Q: The target is the NTR domain of human WAP, Kazal, immunoglobulin, Kunitz and NTR domain-containing protein 2.

Target sequence: CRACKPRQKLVTSFCRSDFVILGRVSELTEEPDSGRALVTVDEVLKDEKMGLKFLGQEPLEVTLLHVDWACPCPNVTVSEMPLIIMGEVDGGMAMLRPDSFVGASSARRVRKLREVMHKKTC

Starting antibody Fv, with heavy (HC) and light (LC) chains each numbered sequentially: VH: EVQLVESGAEVKKPGSSVKVSCKASGGTFRESLISWVRQAPGQGLEWMGRILPLGGNLRYAQKFQGRVTITADESTSTAYMELSSLRSEDTAVYYCARKGGDGDGSAFEYWGQGTTVTVSS VL: QSALTQPASVSGSLGQSVTISCTGTSSFKLKKTYVSWYQQHPGKAPNLMIYDTNRQSGVSNRFSGSKSGNTASLTISGLQAEDEADYYCSSWKAFVGYVFGGGTKLTVL

Predicted starting complex, target first:
């Protein structure tokens, strides 16, 4: 399995992404060259295009673009592990690309993102 | 109190288009997720699509993709649904509906009175 | 065809209880969804009665919602004449949108 493209830095990804959430992947469906995920949203850190805070408690629907399931990037699995998920919005649909940031929601990472939010340093 | 008032009944010929309006009052329009639901005579309810006027979250039911256009005008607090290439089976009552704004609602708490659209030759 | 299946009709006598079912197809699992119930009298817009298992403000405690497995149920106790109406369940189906059941006509005998 080839290593994924190097992930963008945490802050750079945050500033470039249309949405950033803390969540857990509850369902994953593989499709040829793509995928579909349901994400239980624990917290919305950034949302410029979807109005997630107004959509209620339903899981976020995420389309995974250009996925090679023999070696998926980002490496998304169904899990109770909290993740930071950053992505793009097209036509109201949340999308992840192979180079989208998906990673563990460590306290350190979350603190860093909250500092960026507070200081508005994008 | 939240109210949704729809435009009046329409009679249309096959192949034409209809544009139904839904004027919202009460609450904050740009933060109101507005859906369109139709009901043919003697039939059940059918979701057509939704819009969040603030931005994003424009979704269409696959059945209507390509024929339905949903828009919103913040200056008049009015949502619109336009259905093109009308057929006789598009004869129905067209409702606008709004989710409850308080937390857990994905349900349609508020409904317009319905707009009857009749498609006949 | 709807991905939510309801019986076409149910009936009950005044004062009795009835239950209206709403079952997802194999492609529509309801376990982690919110199922809503609407009452519709002839010529009127639908009225939200139950969101998941919570009654809406102003809705009689005679109405209750429950969910078990892939089936949601609306139970109406102490049937009254005004309960005679069409009832629809609804839920959001991921990647599809809002889905309504086909509706159930309740007749009060």
């Amino acid at each position: 399995c080839r290593a994924c493209k190097p992930r963008q830095k945490l802050v750079t990804s945050f500033c470039r992404s249309d949405f950033v959430i803390l969540g857990r992947v509850s369902e994953l469906t593989e499709e040829p060259d793509s995928g579909r995920a349901l994400v239980t949203v624990d917290e919305v850190l950034k949302d410029e295009k979807m109005g997630l805070k107004f959509l209620g408690q339903e899981p976020l629907e995420v389309t995974l673009l250009h996925v090679d399931w023999a070696c998926p990037c980002p490496n998304v699995t169904v899990s109770e592990m909290p993740l930071i998920i950053m992505g793009e919005v097209d036509g109201g649909m949340a999308m992840l690309r192979p180079d989208s940031f998906v990673g563990a929601s460590s306290a350190r990472r979350v603190r860093k993102l909250r500092e960026v939010m507070h200081k508005k340093t994008c | 109190e939240v109210q949704l008032v729809e435009s009046g009944a329409e009679v249309k010929k096959p192949g034409s288009s209809v544009k139904v309006s839904c004027k919202a009052s009460g609450g904050t329009f740009r933060e109101s997720l507005i859906s369109w639901v139709r009901q043919a005579p003697g039939q059940g309810l059918e979701w057509m699509g939704r819009i969040l006027p603030l931005g994003g979250n424009l979704r269409y039911a696959q059945k209507f993709q390509g024929r339905v256009t949903i828009t919103a005008d913040e200056s008049t607090s009015t949502a619109y649904m336009e259905l093109s290439s009308l057929r006789s089976e598009d004869t129905a009552v067209y409702y606008c509906a709004r989710k409850g704004g308080d937390g857990d609602g994905s349900a349609f708490e508020y409904w317009g009175q319905g707009t009857t659209v009749t498609v006949s030759s | 065809q709807s991905a939510l299946t309801q019986p076409a009709s149910v009936s009950g006598s005044l004062g009795q209880s009835v239950t209206i079912s709403c079952t997802g197809t194999s492609s529509f699992k309801l376990k982690k969804t919110y199922v809503s119930w609407y009452q519709q009298h002839p010529g009127k817009a639908p009225n939200l009665m139950i969101y998941d298992t919570n009654r809406q403000s102003g809705v009689s405690n005679r109405f209750s919602g429950s969910k078990s497995g892939n089936t949601a149920s609306l139970t109406i106790s102490g049937l009254q004449a005004e309960d005679e109406a069409d009832y629809y369940c609804s839920s959001w189906k991921a990647f599809v949108g809002y889905v309504f059941g086909g509706g159930t006509k309740l007749t009060v005998l």

A: All structures and binding outcomes here are computed predictions, not measurements.

Q: True or false: LC W92H/A94Y/F95T strengthens predicted binding.

A: False; predicted binding gets far weaker. In the baseline, these CDR-L3 residues surround target Glu61, with LC Trp92 and the LC Phe95 backbone hydrogen-bonding to it. The mutant has no reliable placement. Losing two large aromatic groups may be responsible, but no single mutation can be blamed.

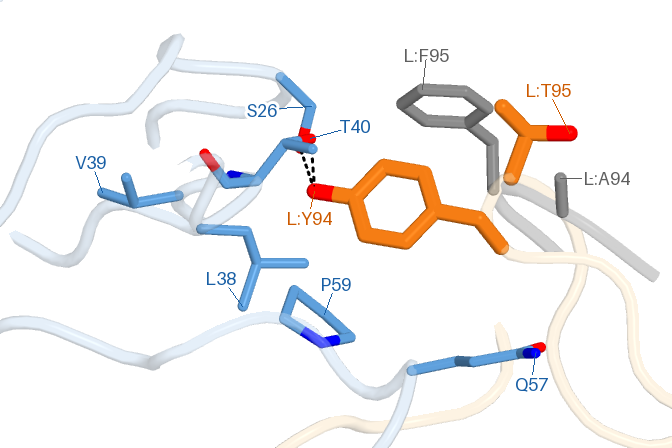
LC A94Y/F95T near target Leu38 and Pro59, with the old binder overlaid on the new pose, old side chains gray, new ones orange and target residues blue. Dashes in these pictures mark polar contacts in a single prediction; the text follows the consensus of the predictions, so the two can differ.

Q: Say we introduce HC L33I/D104S and LC W92Y. Gain, loss, or no real change?

A: A large predicted loss. In the baseline, HC Leu33 rests against target Leu55, HC Asp104 grazes target Gln57, and LC Trp92 meets target Glu58 and Glu61. The mutations look mild, and the new structure is too uncertain to explain the drop.

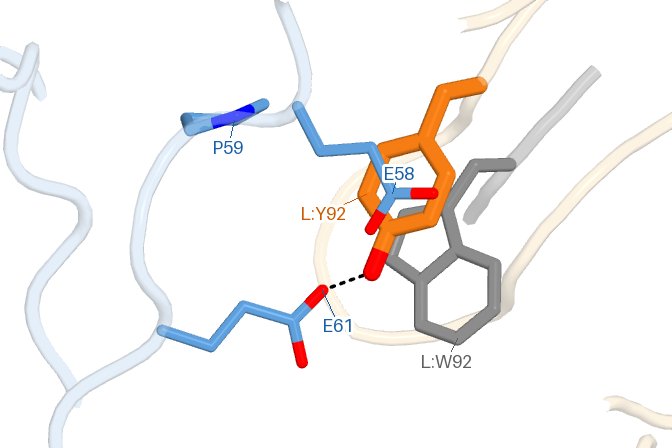
LC W92Y beside target Glu58, Pro59 and Glu61.

Q: In the model, does HC L54H/K99M/G105L tighten or loosen the complex?

A: It loosens the modelled complex greatly. HC Leu54 and Gly105 contribute little contact, but HC Lys99 hydrogen-bonds to the backbone of target Leu55. Methionine's side chain cannot do that, which may matter, though no dependable pose emerges.

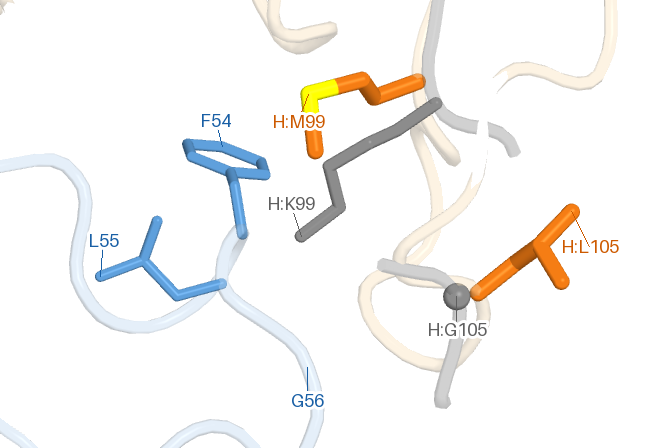
HC K99M/G105L with target Phe54, Leu55 and Gly56.

Q: Would HC E31I with LC F95N make a stronger or weaker binder?

A: Weaker, by prediction. HC Glu31 lies against target Phe54, while LC Phe95 covers target Arg36, Leu38, Glu61 and Val62. Small, polar asparagine probably covers that patch poorly, but the new contacts are uncertain and either mutation could contribute.

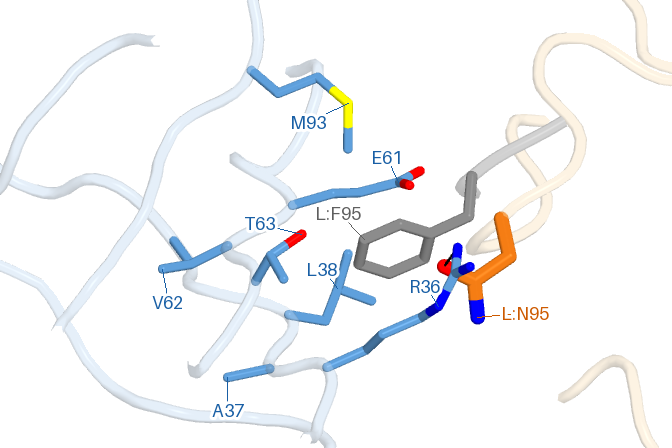
LC F95N with target Arg36, Leu38, Glu61 and Val62.

Q: Does LC F95K alone hold the target more firmly than the baseline does?

A: No, less firmly in the model. LC Lys95 gives up the ring's contacts and hydrogen-bonds to target Thr29. The binder shifts, gaining some HC contacts but losing the bond between LC Trp92 and target Glu61. This suggests that the phenylalanine anchors the loop.

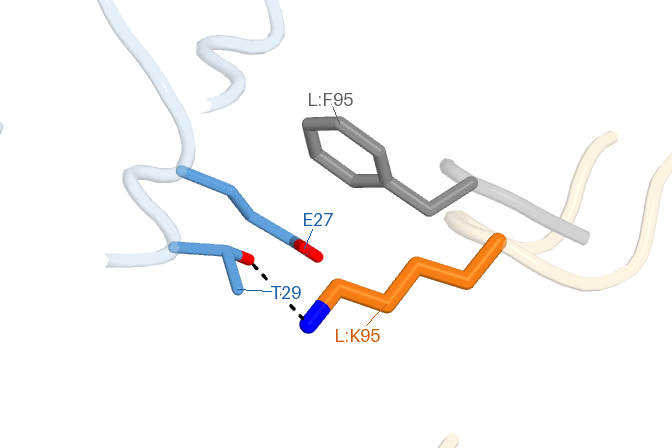
LC F95K near target Glu27 and Thr29, with the old binder overlaid on the new pose.

Q: True or false: HC E31Y strengthens binding.

A: True, predicted binding improves, and this becomes the baseline. HC Tyr31 meets target Phe54 as glutamate does, perhaps benefiting from pairing two aromatic rings. Elsewhere, LC Tyr34 gains a hydrogen bond to target Gln57.

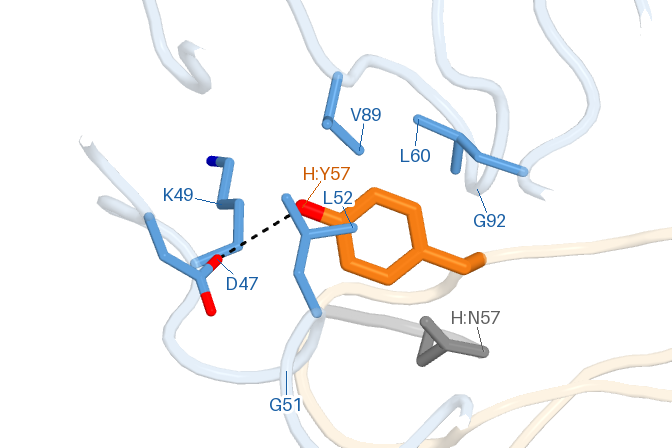
HC N57Y with target Lys49, Gly51 and Leu52.

Q: And measured against the starting design, what of HC N57Y with LC W92N/F95S, the design that comes just before HC E31Y?

A: Predicted binding gets far weaker, so none of it is kept. HC Asn57 hydrogen-bonds to the backbone of target Met50, and this design replaces it along with both LC aromatics around target Glu61. No trustworthy pose results, plausibly because both chains lose footholds. Only the subsequent HC E31Y carries forward.

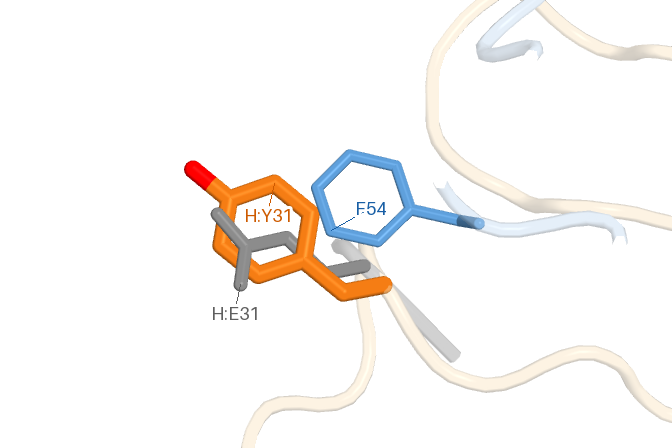
HC E31Y beside target Phe54.

Q: Say we add HC L33V/G103Y to that new baseline. Gain, loss, or no real change?

A: No real predicted change, so the baseline stays. The shorter HC Val33 only brushes target Leu55, and HC Tyr103 hardly reaches target Gln57. Elsewhere, new packing, including HC Leu52 against target Leu55, may offset lost LC hydrogen bonds.

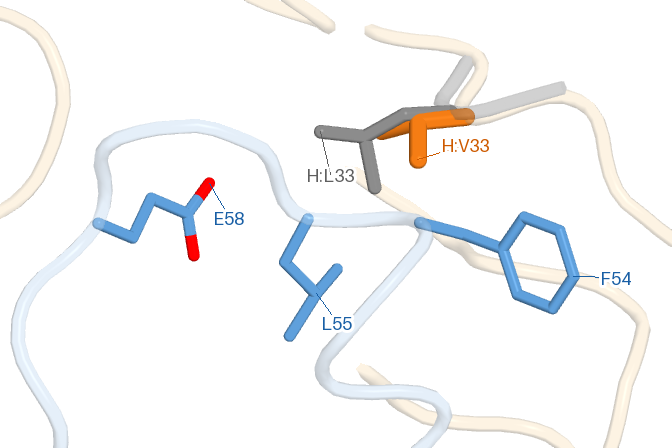
HC L33V with target Phe54, Leu55 and Glu58.

Q: Does HC Y31E/D104S tighten or loosen the modelled complex?

A: It tightens the modelled complex and becomes the baseline. HC Glu31 returns, still against target Phe54, leaving HC D104S as the only difference from the start. HC Ser104 makes no lasting contact, so its benefit seems indirect, perhaps from removing negative charge near an acidic surface. HC Lys99 gains packing against target Leu55, and LC Phe95 against target Val62.

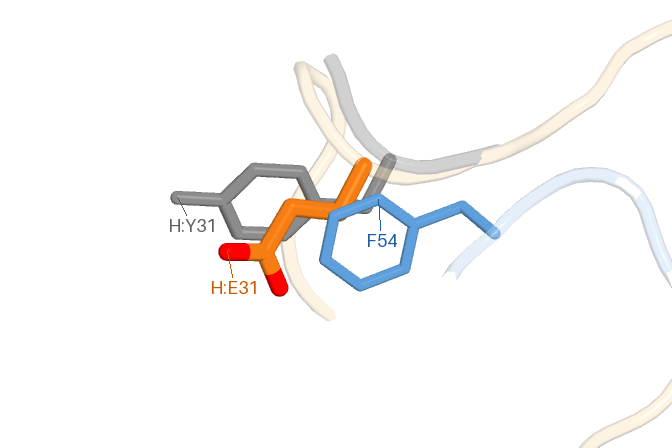
HC Y31E beside target Phe54.

Q: Would HC K99R/S106Y with LC A94H be stronger or weaker?

A: Stronger in the prediction, and all three carry forward. HC Arg99 stays against target Leu55 and adds a salt bridge to target Glu58, which HC Tyr106 skims. LC His94 keeps alanine's contacts, reaches target Pro59 and hydrogen-bonds to target Glu61. Engaging both glutamates plausibly outweighs losses such as LC Tyr34's contact with target Gln57, though the credit cannot be divided.

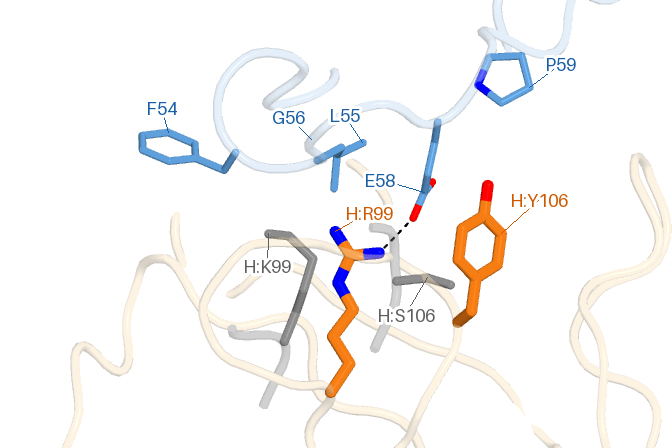
HC K99R/S106Y with target Leu55, Glu58 and Pro59.

Q: Does HC G56Y/N57I leave the target more firmly bound?

A: No, less firmly, as computed. HC Tyr56 finds no steady partner. HC Ile57 touches target Lys49 and Met50, but its nonpolar side chain cannot keep asparagine's hydrogen bond. The HC Arg99 salt bridge also disappears, and both losses probably count.

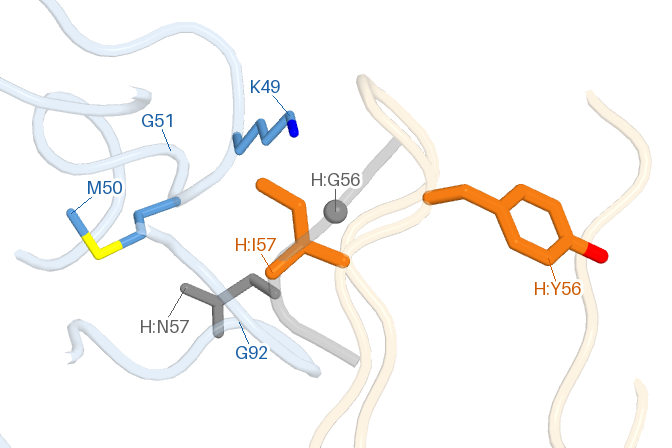
HC G56Y/N57I near target Lys49 and Met50, with the old binder overlaid on the new pose.

Q: True or false: HC L54I with LC N54T/W92Y strengthens binding.

A: False; predicted binding is essentially unchanged, and the baseline stays. HC Ile54 keeps the contact with target Phe54, and LC position 54 remains outside the interface. LC Tyr92 touches and hydrogen-bonds to target Glu61 as tryptophan does, suggesting either aromatic donor can serve here.

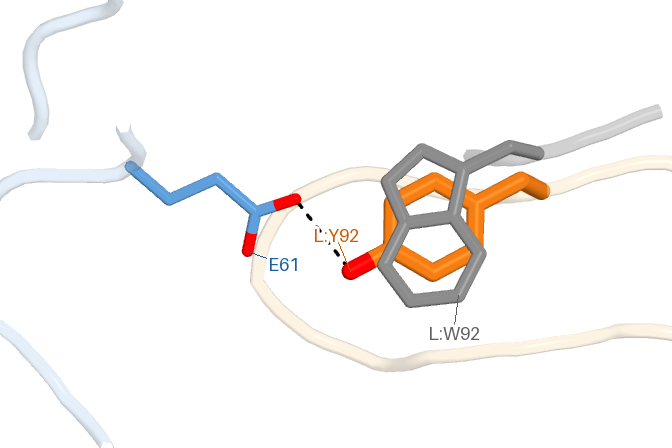
LC W92Y beside target Glu61.

Q: Say we make HC R99V with LC K32Y/F95D. Gain, loss, or no real change?

A: A large predicted loss, with no reliable pose. LC Lys32 only grazes target Glu27, but valine cannot replace HC Arg99's salt bridge. LC Asp95 would also put negative charge beside target Glu61 in place of a broad hydrophobic contact, a likely further penalty.

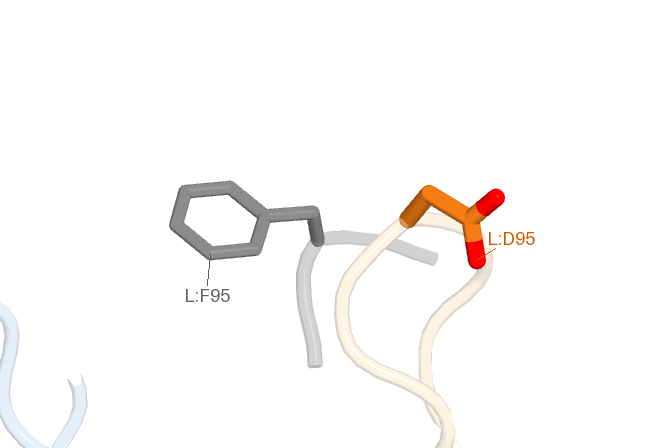
LC F95D, with the old binder overlaid on the new pose and no target residue near enough to draw.

Q: Does HC S104Y with LC W92D/H94N tighten or loosen the complex?

A: It loosens the modelled complex greatly. HC position 104 still has no steady contact. LC Asp92 and Asn94 lose hold of target Glu61, the latter bonding to target Glu27 instead. The binder shifts, and HC Arg59 and LC Phe95 also lose their bonds to target Glu61. Repulsion from the new aspartate may contribute.

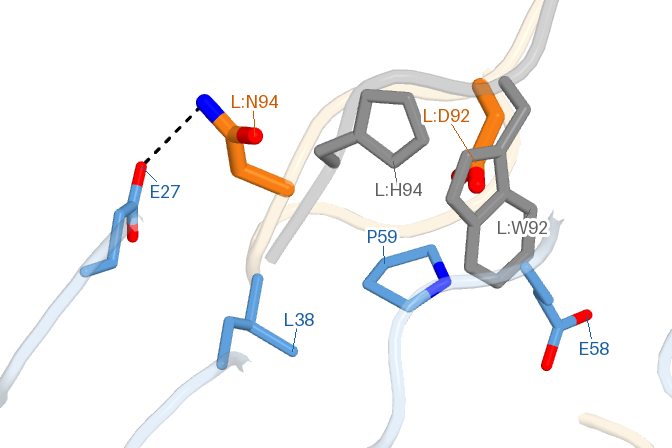
LC W92D/H94N near target Glu27, Glu58 and Pro59, with the old binder overlaid on the new pose.

Q: Would HC L54I/G55A with LC W92Y be stronger or weaker?

A: Stronger, as predicted, and it becomes the baseline. HC Ile54 and LC Tyr92 preserve their predecessors' contacts. HC Ala55 rests against target Met50, whereas glycine only brushes target Lys49. The added methyl is the likeliest cause, although the earlier neutral design sharing the other two mutations also carries LC N54T.

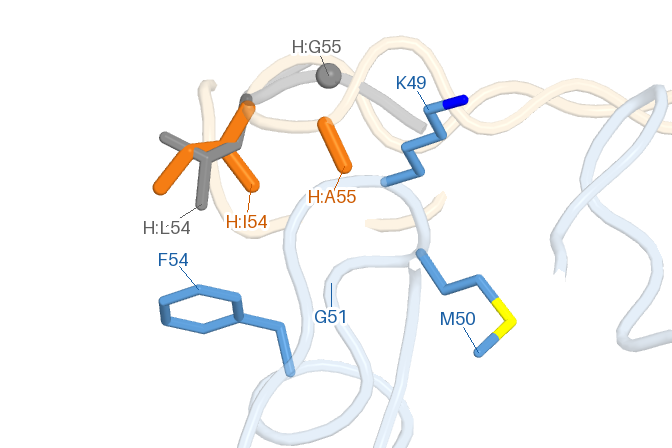
HC L54I/G55A with target Lys49, Met50 and Phe54.

Q: Which design is best overall?

A: The one carrying HC L54I/G55A/K99R/D104S/S106Y and LC W92Y/A94H. Its predicted binding is far better than the start's, and its interface is confidently modelled.

Its sequence: VH: EVQLVESGAEVKKPGSSVKVSCKASGGTFRESLISWVRQAPGQGLEWMGRILPIAGNLRYAQKFQGRVTITADESTSTAYMELSSLRSEDTAVYYCARRGGDGSGYAFEYWGQGTTVTVSS VL: QSALTQPASVSGSLGQSVTISCTGTSSFKLKKTYVSWYQQHPGKAPNLMIYDTNRQSGVSNRFSGSKSGNTASLTISGLQAEDEADYYCSSYKHFVGYVFGGGTKLTVL

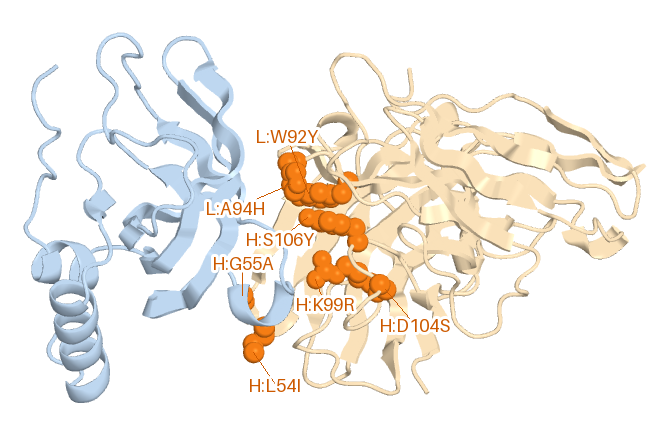
The whole final complex, with the target pale blue, the binder pale orange and side chains that differ from the start as orange spheres.

Q: What does this target want from a binder?

A: The predictions favor positive charges and hydrogen-bond donors at its glutamates: HC Arg99 for target Glu58, and HC Arg59, LC His94 and tyrosine or tryptophan at LC 92 for target Glu61. They favor LC Phe95 over the patch around target Leu38, and hydrophobic side chains at HC 33, 52 and 54 against target Phe54 and Leu55. At target Met50, they favor a small HC Ala55 and the hydrogen-bonding HC Asn57. Serine is preferred to aspartate at HC 104.

They disfavor replacing LC Phe95 with polar or charged residues. On the evidence of combined mutations only, they also disfavor small polar or acidic residues at LC 92, uncharged ones at HC 99, and losing HC Asn57.